Side-chain changes in a minibinder against putative pterin-4-alpha-carbinolamine dehydratase

The target is putative pterin-4-alpha-carbinolamine dehydratase.

Target sequence: MKLSEENCRPIEKGERPLSGSEVQELSREVPGWAQRNAAIEREFSFKDFSEAMEFVNTVAGLAASEDHHPDISIMYNKVGLRLETHKIGGLSRNDFILAAKIDEMKAH

Starting binder sequence: SLMITIKPGKNDDGTPKVELDMISPAGNRVIVHMEVIRYPSGAEKIEYTVDVEPNGAADPEEVRDAVREAKKLALTLLTTMMLRQ

Predicted complex (target, then binder):
Amino acid sequence: MKLSEENCRPIEKGERPLSGSEVQELSREVPGWAQRNAAIEREFSFKDFSEAMEFVNTVAGLAASEDHHPDISIMYNKVGLRLETHKIGGLSRNDFILAAKIDEMKAH
Amino acid sequence: SLMITIKPGKNDDGTPKVELDMISPAGNRVIVHMEVIRYPSGAEKIEYTVDVEPNGAADPEEVRDAVREAKKLALTLLTTMMLRQ
Repeated sequence: MKLSEENCRPIEKGERPLSGSEVQELSREVPGWAQRNAAIEREFSFKDFSEAMEFVNTVAGLAASEDHHPDISIMYNKVGLRLETHKIGGLSRNDFILAAKIDEMKAH
Repeated sequence: SLMITIKPGKNDDGTPKVELDMISPAGNRVIVHMEVIRYPSGAEKIEYTVDVEPNGAADPEEVRDAVREAKKLALTLLTTMMLRQ
């Protein structure tokens, strides 16, 4: 099953972050996302601010439906998304599931 | 140029919150903290704070516009979180 077809799950108490090898394997499914410390990040570029905001609103809706939210940075026509699981101080499968879903939204 | 950083989150009781930090094209910085408050009665209310750091040469109208846009975006995102929970 593709990552984008999975759904995010609540993080259990005491759950550990993904191992480095698990992160490496999952990163192959979302090659546009770069690991930065305990997070993965990707920048998306758009024609103008209006299109960037449309994307942000769509991402917010997706994040709400999965109950997992990226940090969002907007610089005019560019949107940076940062995914991490604060509760465990690192990356979880949820971060990669949401990244994969976001990648499929960006069809242009 | 315009720069916006958005950090969605949750309070300890699971109600949603949003922190939004915007620098307008005119250089005005607006920081919005917005959250859902659930009272013991069961009522829910949106409360917010706004901190503004104007560009020293900024037109007061541009400052008001920046504040309005920051609050509007924060509210849109917060209500999206409430509706799709």

All structures and binding effects described here are predicted by computation, and none has been measured.

Mutant 1. The starting binder is the current lead, and its helix residue Lys71 has no steady contact with the target. If it acquires Lys71Val, which way does binding move?

Result: Downward, the prediction says. The mutant has no reliable placement on the target. Contacts do not explain this, though valine's poor fit to helices may unsettle the binder's fold.

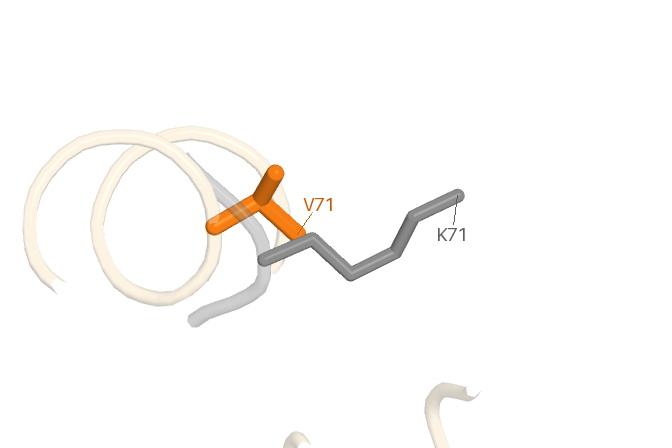
Lys71Val, with the old side chain gray and the new one orange; target residues, blue in other close-ups, are too distant to appear. Each close-up shows one of several predicted models, with close polar atoms joined by dashes; the description keeps to bonds found in a majority of the models.

Mutant 2. The binder's loop residue Leu2 rests against target Phe49 and forms a backbone hydrogen bond with target Tyr76. Is Leu2Gln likely to harm binding?

Result: No, it is predicted to be neutral, and the current lead stays. Gln2 loses the Phe49 contact but keeps the hydrogen bond, which needs no particular side chain. Contacts also shift elsewhere, with binder Leu77 reaching target Asn57, and this may offset the loss.

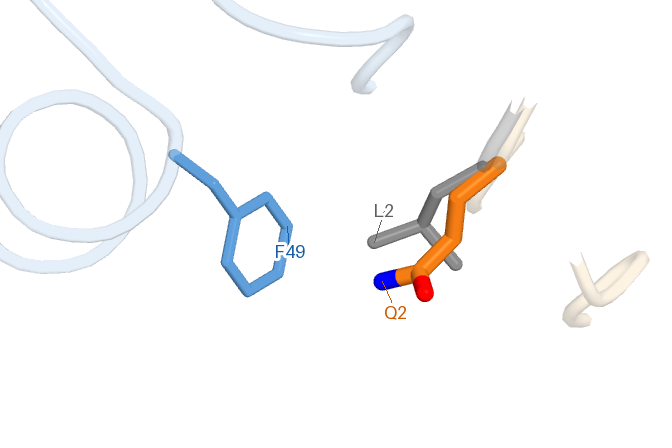
Leu2Gln beside target Phe49.

Mutant 3. In the binder's first strand, Ile4 touches target Phe49 and Ile74, and Ile6 touches target Ile72. Their backbones hydrogen-bond to Ile74 and Ile72 respectively, pairing strand with strand. How does Ile4Val + Ile6Leu affect recognition of the target?

Result: Predicted recognition suffers, and no dependable complex emerges. Both new residues are hydrophobic, so size and branching probably matter here, although the effects of the two changes cannot be separated.

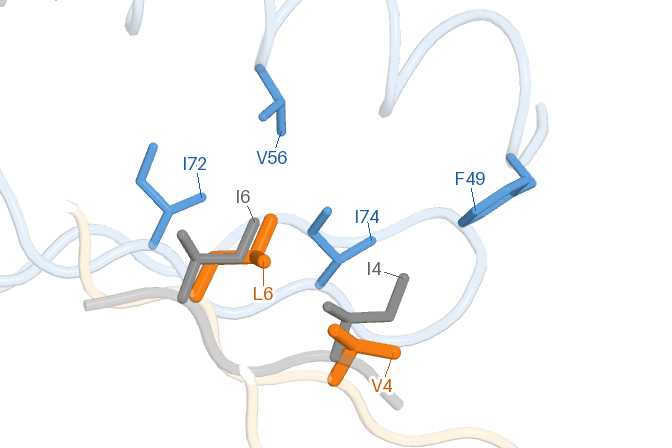
Ile4Val + Ile6Leu with target Phe49, Val56, Ile72 and Ile74.

Mutant 4. Ile6Arg replaces the binder side chain that lies against target Ile72. Should it go into an affinity-maturation round?

Result: No, it is predicted to undermine binding. The binder's position becomes uncertain, plausibly because a long, charged side chain is costly to bury against a hydrophobic surface.

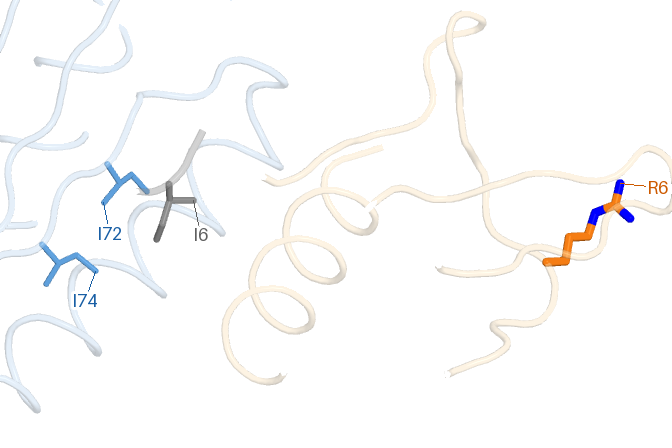
Ile6Arg laid onto the earlier design's pose, with target Ile72 and Ile74.

Mutant 5. Binder Leu2 touches target Phe49, while Lys10, at the far end of the first strand, forms a salt bridge with target Asp67. Where would Leu2Val + Lys10Arg take binding?

Result: Downward in the prediction, with no well-defined complex. Arginine keeps the charge but alters its geometry, and valine is shorter than leucine and branches nearer the backbone. Either change could be responsible.

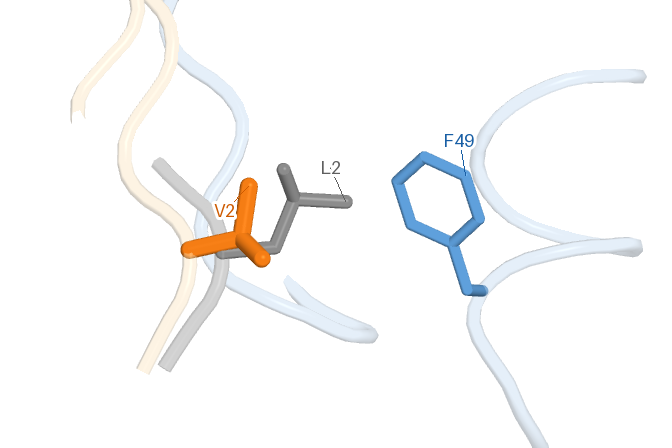
Leu2Val beside target Phe49.

Mutant 6. Met81, on the binder's helix, contacts His69 in a target loop. Is Met81Tyr likely to be harmful?

Result: Yes, computed binding weakens, and the mutant cannot be placed with confidence. A rigid aromatic ring may not fit where flexible methionine does. The starting binder remains the current lead.

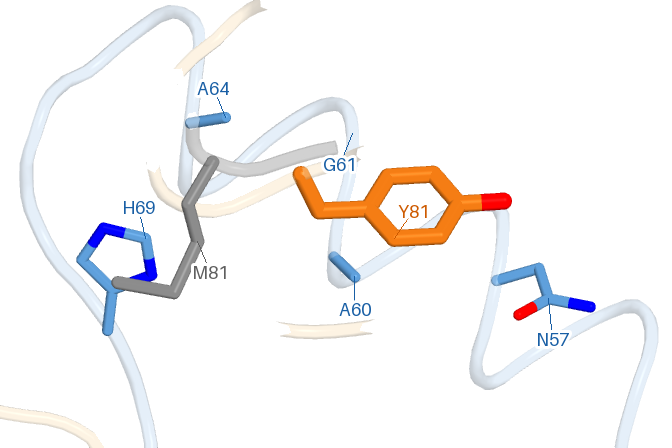
Met81Tyr with target Asn57, Ala60, Gly61, Ala64 and His69.

Mutant 7. Met34, in the binder's third strand, has no steady target contact, while Arg84, near the end of its helix, lies against target Gly61 and Ala64. What does Met34Ala + Arg84Asn do to recognition?

Result: Predicted recognition improves greatly, and this mutant becomes the current lead. Ala34 stays out of the interface, and Asn84 touches Gly61. Binder Leu77 gains contact with target Val56 and Asn57, and binder Lys10 now packs against target Asp67, while binder Thr80 and Met81 leave target Ala60 and His69 respectively. A smaller residue at 84 may let the helices settle together better, but Ala34 could also act through the fold, so neither earns the credit alone.

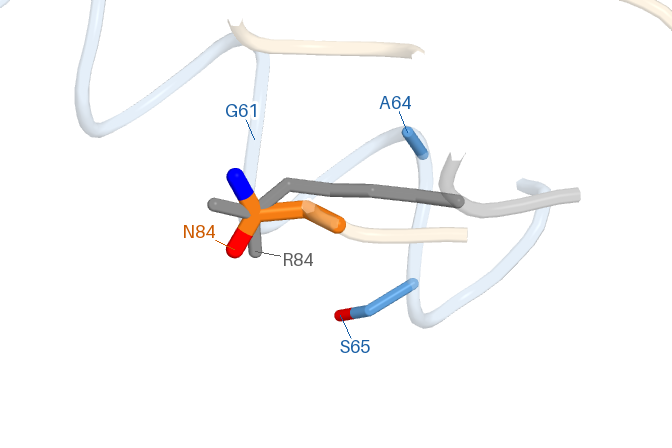
Arg84Asn with target Gly61, Ala64 and Ser65.

Mutant 8. Binder Leu77 now meets Val56 and Asn57 on the target's helix. Does Leu77Phe belong in an affinity-maturation round?

Result: It is optional, since modelled binding is about the same, and it is not carried forward. Phe77 keeps Val56 and trades Asn57 for target Ala60 and Ile72. Among other shifts, binder Ile6 loses its packing against Ile72, so the ring seems to redistribute contact without a net benefit.

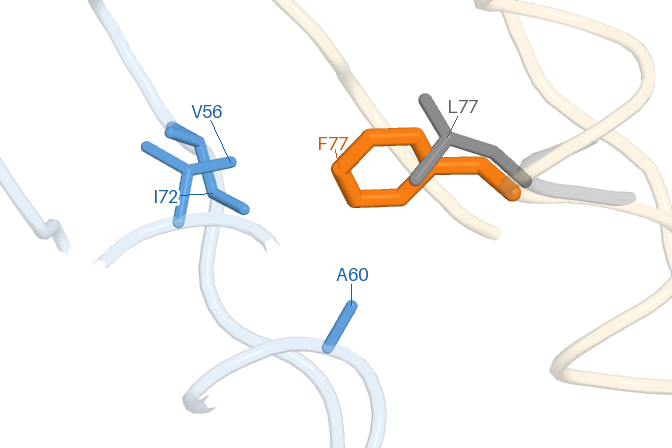
Leu77Phe with target Val56, Ala60 and Ile72, the old binder laid onto the new pose.

Mutant 9. Binder Ile4 sits against target Phe49 and Ile74. Suppose the current lead acquires Ile4Arg: which way does binding go?

Result: Sharply downward, by prediction, leaving no trustworthy bound arrangement. These nonpolar target residues offer nothing to balance a charge, and accommodating arginine may disrupt the strand pairing.

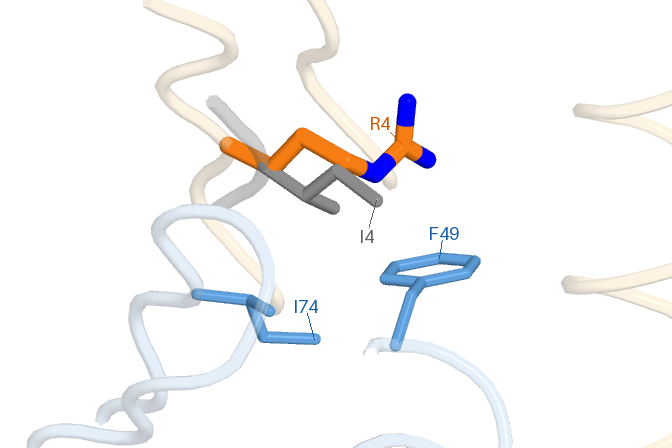
Ile4Arg laid onto the earlier design's pose, with target Phe49 and Ile74.

Mutant 10. Binder Ile6 meets target Ile72 through both backbone and side chain. Is Ile6Thr likely to hurt binding?

Result: Yes, the predicted harm is large, and no settled complex appears. Threonine branches as isoleucine does but is smaller and polar, suggesting that a strand-friendly shape is insufficient without hydrophobic bulk.

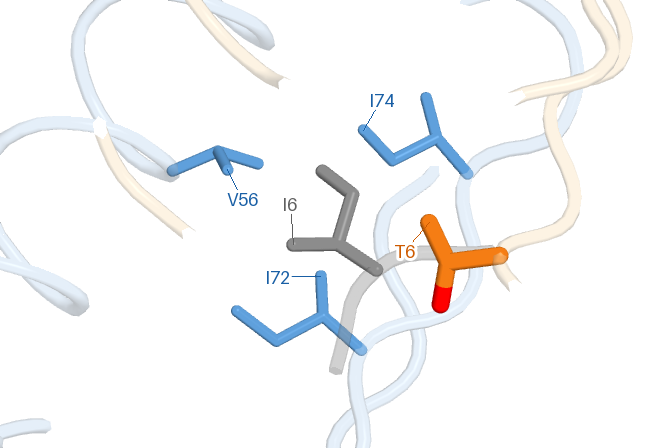
Ile6Thr with target Val56, Ile72 and Ile74.

Mutant 11. Binder Ile6 touches target Ile72, and Leu73 on the binder's helix touches target Met53. How well does a binder carrying Ile6Met + Leu73Lys recognise the target?

Result: Predicted recognition suffers severely, and the binding mode is unresolved. Methionine reshapes a strand contact while lysine brings charge to a hydrophobic helix contact. This pair alone cannot show how much each costs.

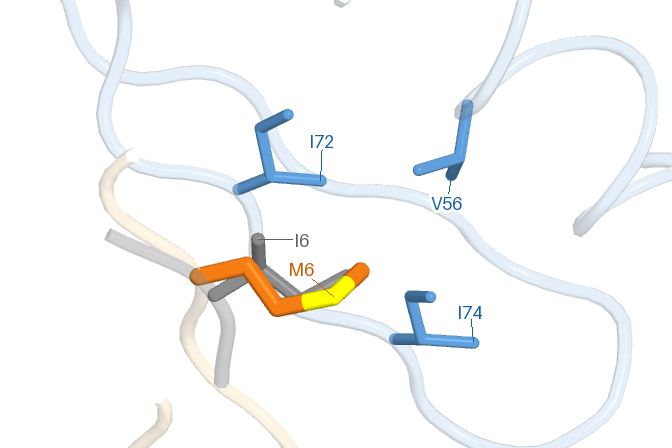
Ile6Met with target Val56, Ile72 and Ile74.

Mutant 12. Ile6Tyr puts an aromatic ring at the binder position facing target Ile72. Should it be taken into affinity maturation?

Result: No, it is expected to weaken binding greatly. No convincing placement is found, perhaps because the ring is too large for the space beside the paired strands.

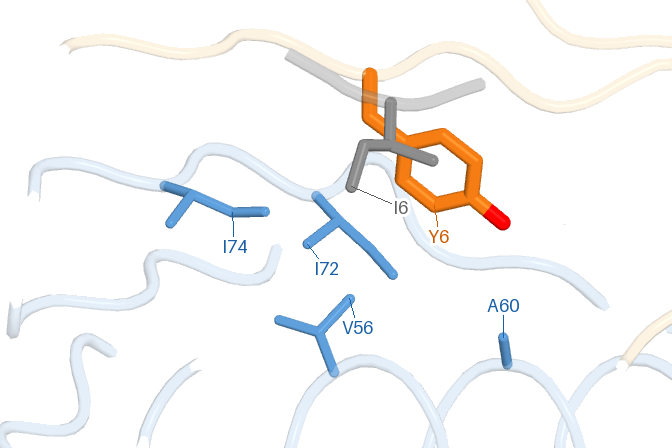
Ile6Tyr with target Val56, Ala60, Ile72 and Ile74.

Mutant 13. Binder Asn84 rests on target Gly61. If the current lead takes on Asn84Gly, in which direction does binding shift?

Result: Far downward, according to the prediction. Gly84 only grazes target Ala64 and Ser65, and binder Met81 loses contact with Ala64. Glycine has no side chain to set against Gly61, and its flexibility may fray the end of the helix.

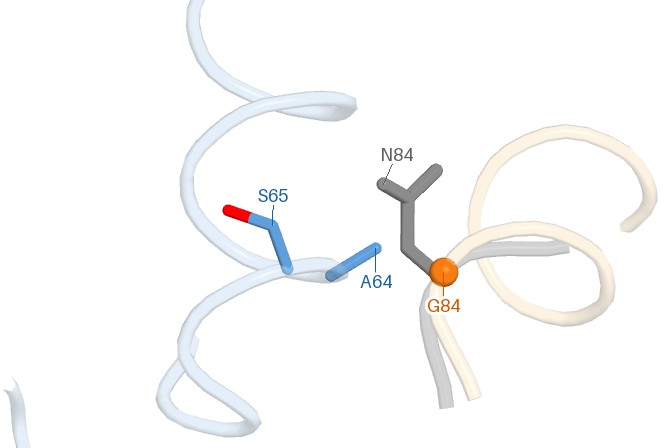
Asn84Gly with target Ala64 and Ser65, the old binder laid onto the new pose.

Mutant 14. Asp59 lies in a binder loop, without lasting contact with the target. Is Asp59Thr likely to be harmful?

Result: No, it is predicted to be beneficial, and this mutant becomes the current lead. Thr59 has no steady target contact either, although the backbone hydrogen bond between binder Leu2 and target Tyr76 reappears. Local contacts do not explain the gain, which may come indirectly from altered charge or loop shape.

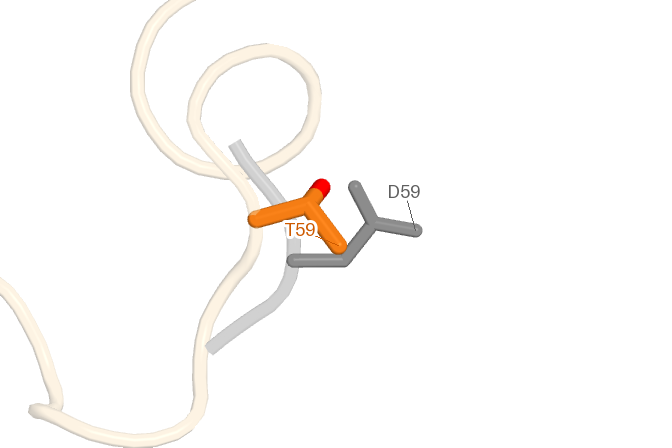
Asp59Thr, with no target residue near enough to be drawn.

Mutant 15. Binder Ile6 still packs against target Ile72 and bonds to its backbone. What is the effect of Ile6Met alone on recognition?

Result: Modelled recognition suffers greatly. Yet Met6 keeps the hydrogen bond and touches target Val56, Ile72 and Ile74. Meanwhile, binder Leu77 moves from Val56 to target Ala60, which binder Met81 no longer touches. The longer side chain may disturb the seating of the binder's helix, so touching more residues need not mean a better fit.

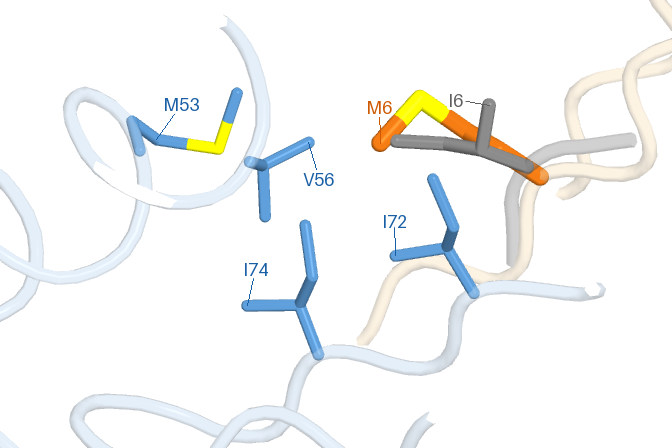
Ile6Met with target Met53, Val56, Ile72 and Ile74.

Mutant 16. Tyr39, in the binder's third strand, makes no persistent target contact. Should Tyr39Phe join an affinity-maturation round?

Result: It is optional, as predicted binding seems unaffected, and the current lead keeps tyrosine. Phe39 also stays out of the interface, so the missing hydroxyl probably matters little.

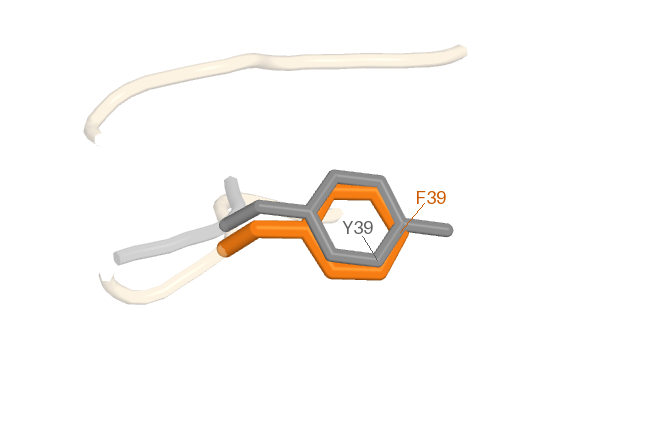
Tyr39Phe, with no target residue close enough to show.

Mutant 17. On the binder's helix, Leu77 touches target Val56 and Asn57, and Met81 touches target Ala60 and Ala64. Which way would binding move with Leu77Gln + Met81Gln?

Result: Steeply downward in the prediction, with no reliable complex. Polar amides probably suit this largely nonpolar face of the target's helix poorly, though neither change is tested alone.

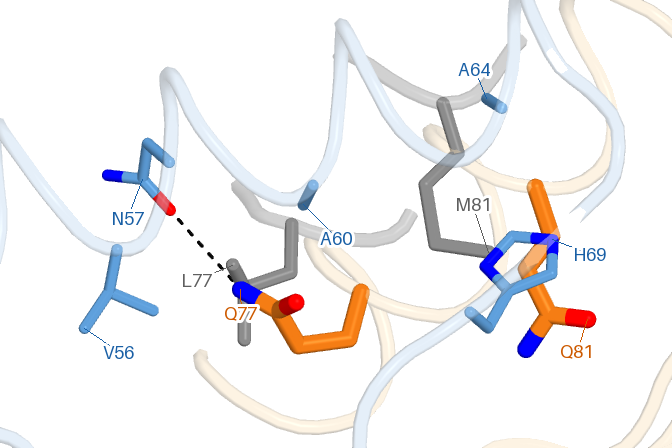
Leu77Gln + Met81Gln with target Val56, Asn57, Ala60, Ala64 and His69.

Mutant 18. Pro8, in the binder's first strand, lies against target His69. Is Pro8Leu likely to damage binding?

Result: No, a large benefit is predicted, and this mutant becomes the current lead. Leu8 keeps His69 and also reaches target Ala60 and Ile72, apparently filling hydrophobic space between the target's helix and strand. Removing proline's backbone constraint may also favor a regular strand.

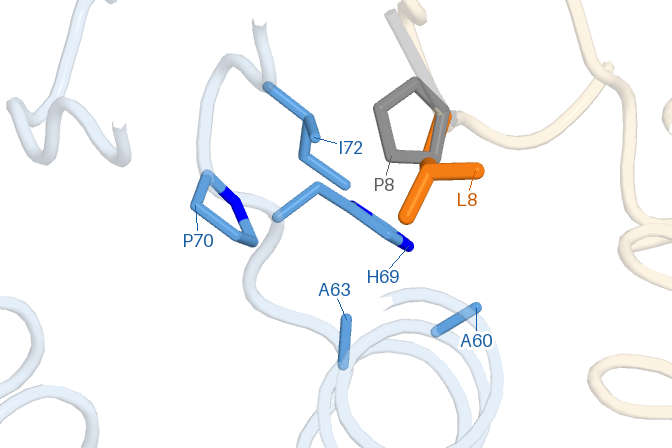
Pro8Leu with target Ala60, Ala63, His69, Pro70 and Ile72.

Mutant 19. Binder Leu2 contacts target Phe49 and the backbone of target Tyr76, while Asn11 in the binder's first strand has no steady target partner. How does Leu2Met + Asn11Met affect recognition?

Result: Predicted recognition looks essentially the same, and the pair is not kept. Met2 preserves leucine's contacts and Met11 adds none, which probably explains the flat outcome.

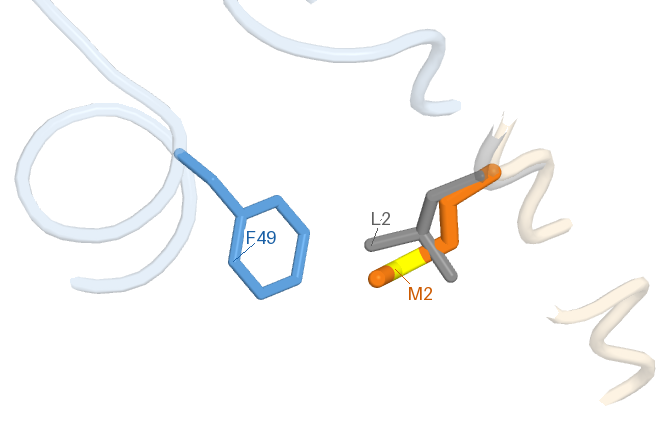
Leu2Met beside target Phe49.

The best design overall is mutant 18, which carries Pro8Leu + Met34Ala + Asp59Thr + Arg84Asn. Its interface is modelled with confidence, and it is predicted to bind far better than the starting binder.

Final binder sequence: SLMITIKLGKNDDGTPKVELDMISPAGNRVIVHAEVIRYPSGAEKIEYTVDVEPNGAATPEEVRDAVREAKKLALTLLTTMMLNQ

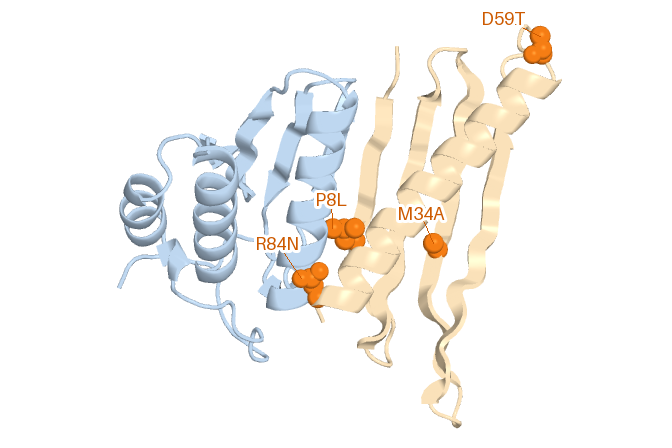
The whole final complex, with the target pale blue, the binder pale orange and the side chains that differ from the start as orange spheres.

The predictions favor a binder that pairs its backbone with target Ile72, Ile74 and Tyr76 and covers the neighboring surface with well-fitted hydrophobic side chains. On the binder, that means isoleucine at 4 and 6 and leucine at 8. Position 6 appears especially selective, since arginine, threonine, tyrosine and methionine each lower predicted binding, whereas position 2 tolerates glutamine or methionine. Binder Met3 against target Met75 and the salt bridge from binder Lys10 to target Asp67 complete the strand's contacts.

Along the binder's helix, the favored design sets nonpolar Leu73, Leu77 and Met81 against target Met53, Val56, Ala60 and Ala64, with phenylalanine tolerated at 77. Binder Thr80 hydrogen-bonds to target Asn57, and compact Asn84, favored together with binder Ala34, rests on target Gly61. Away from the interface, threonine is preferred to aspartate at binder position 59. The predictions argue against charge at binder positions 4 and 6, proline at 8, valine at 71, glutamine at both 77 and 81, tyrosine at 81 and glycine at 84.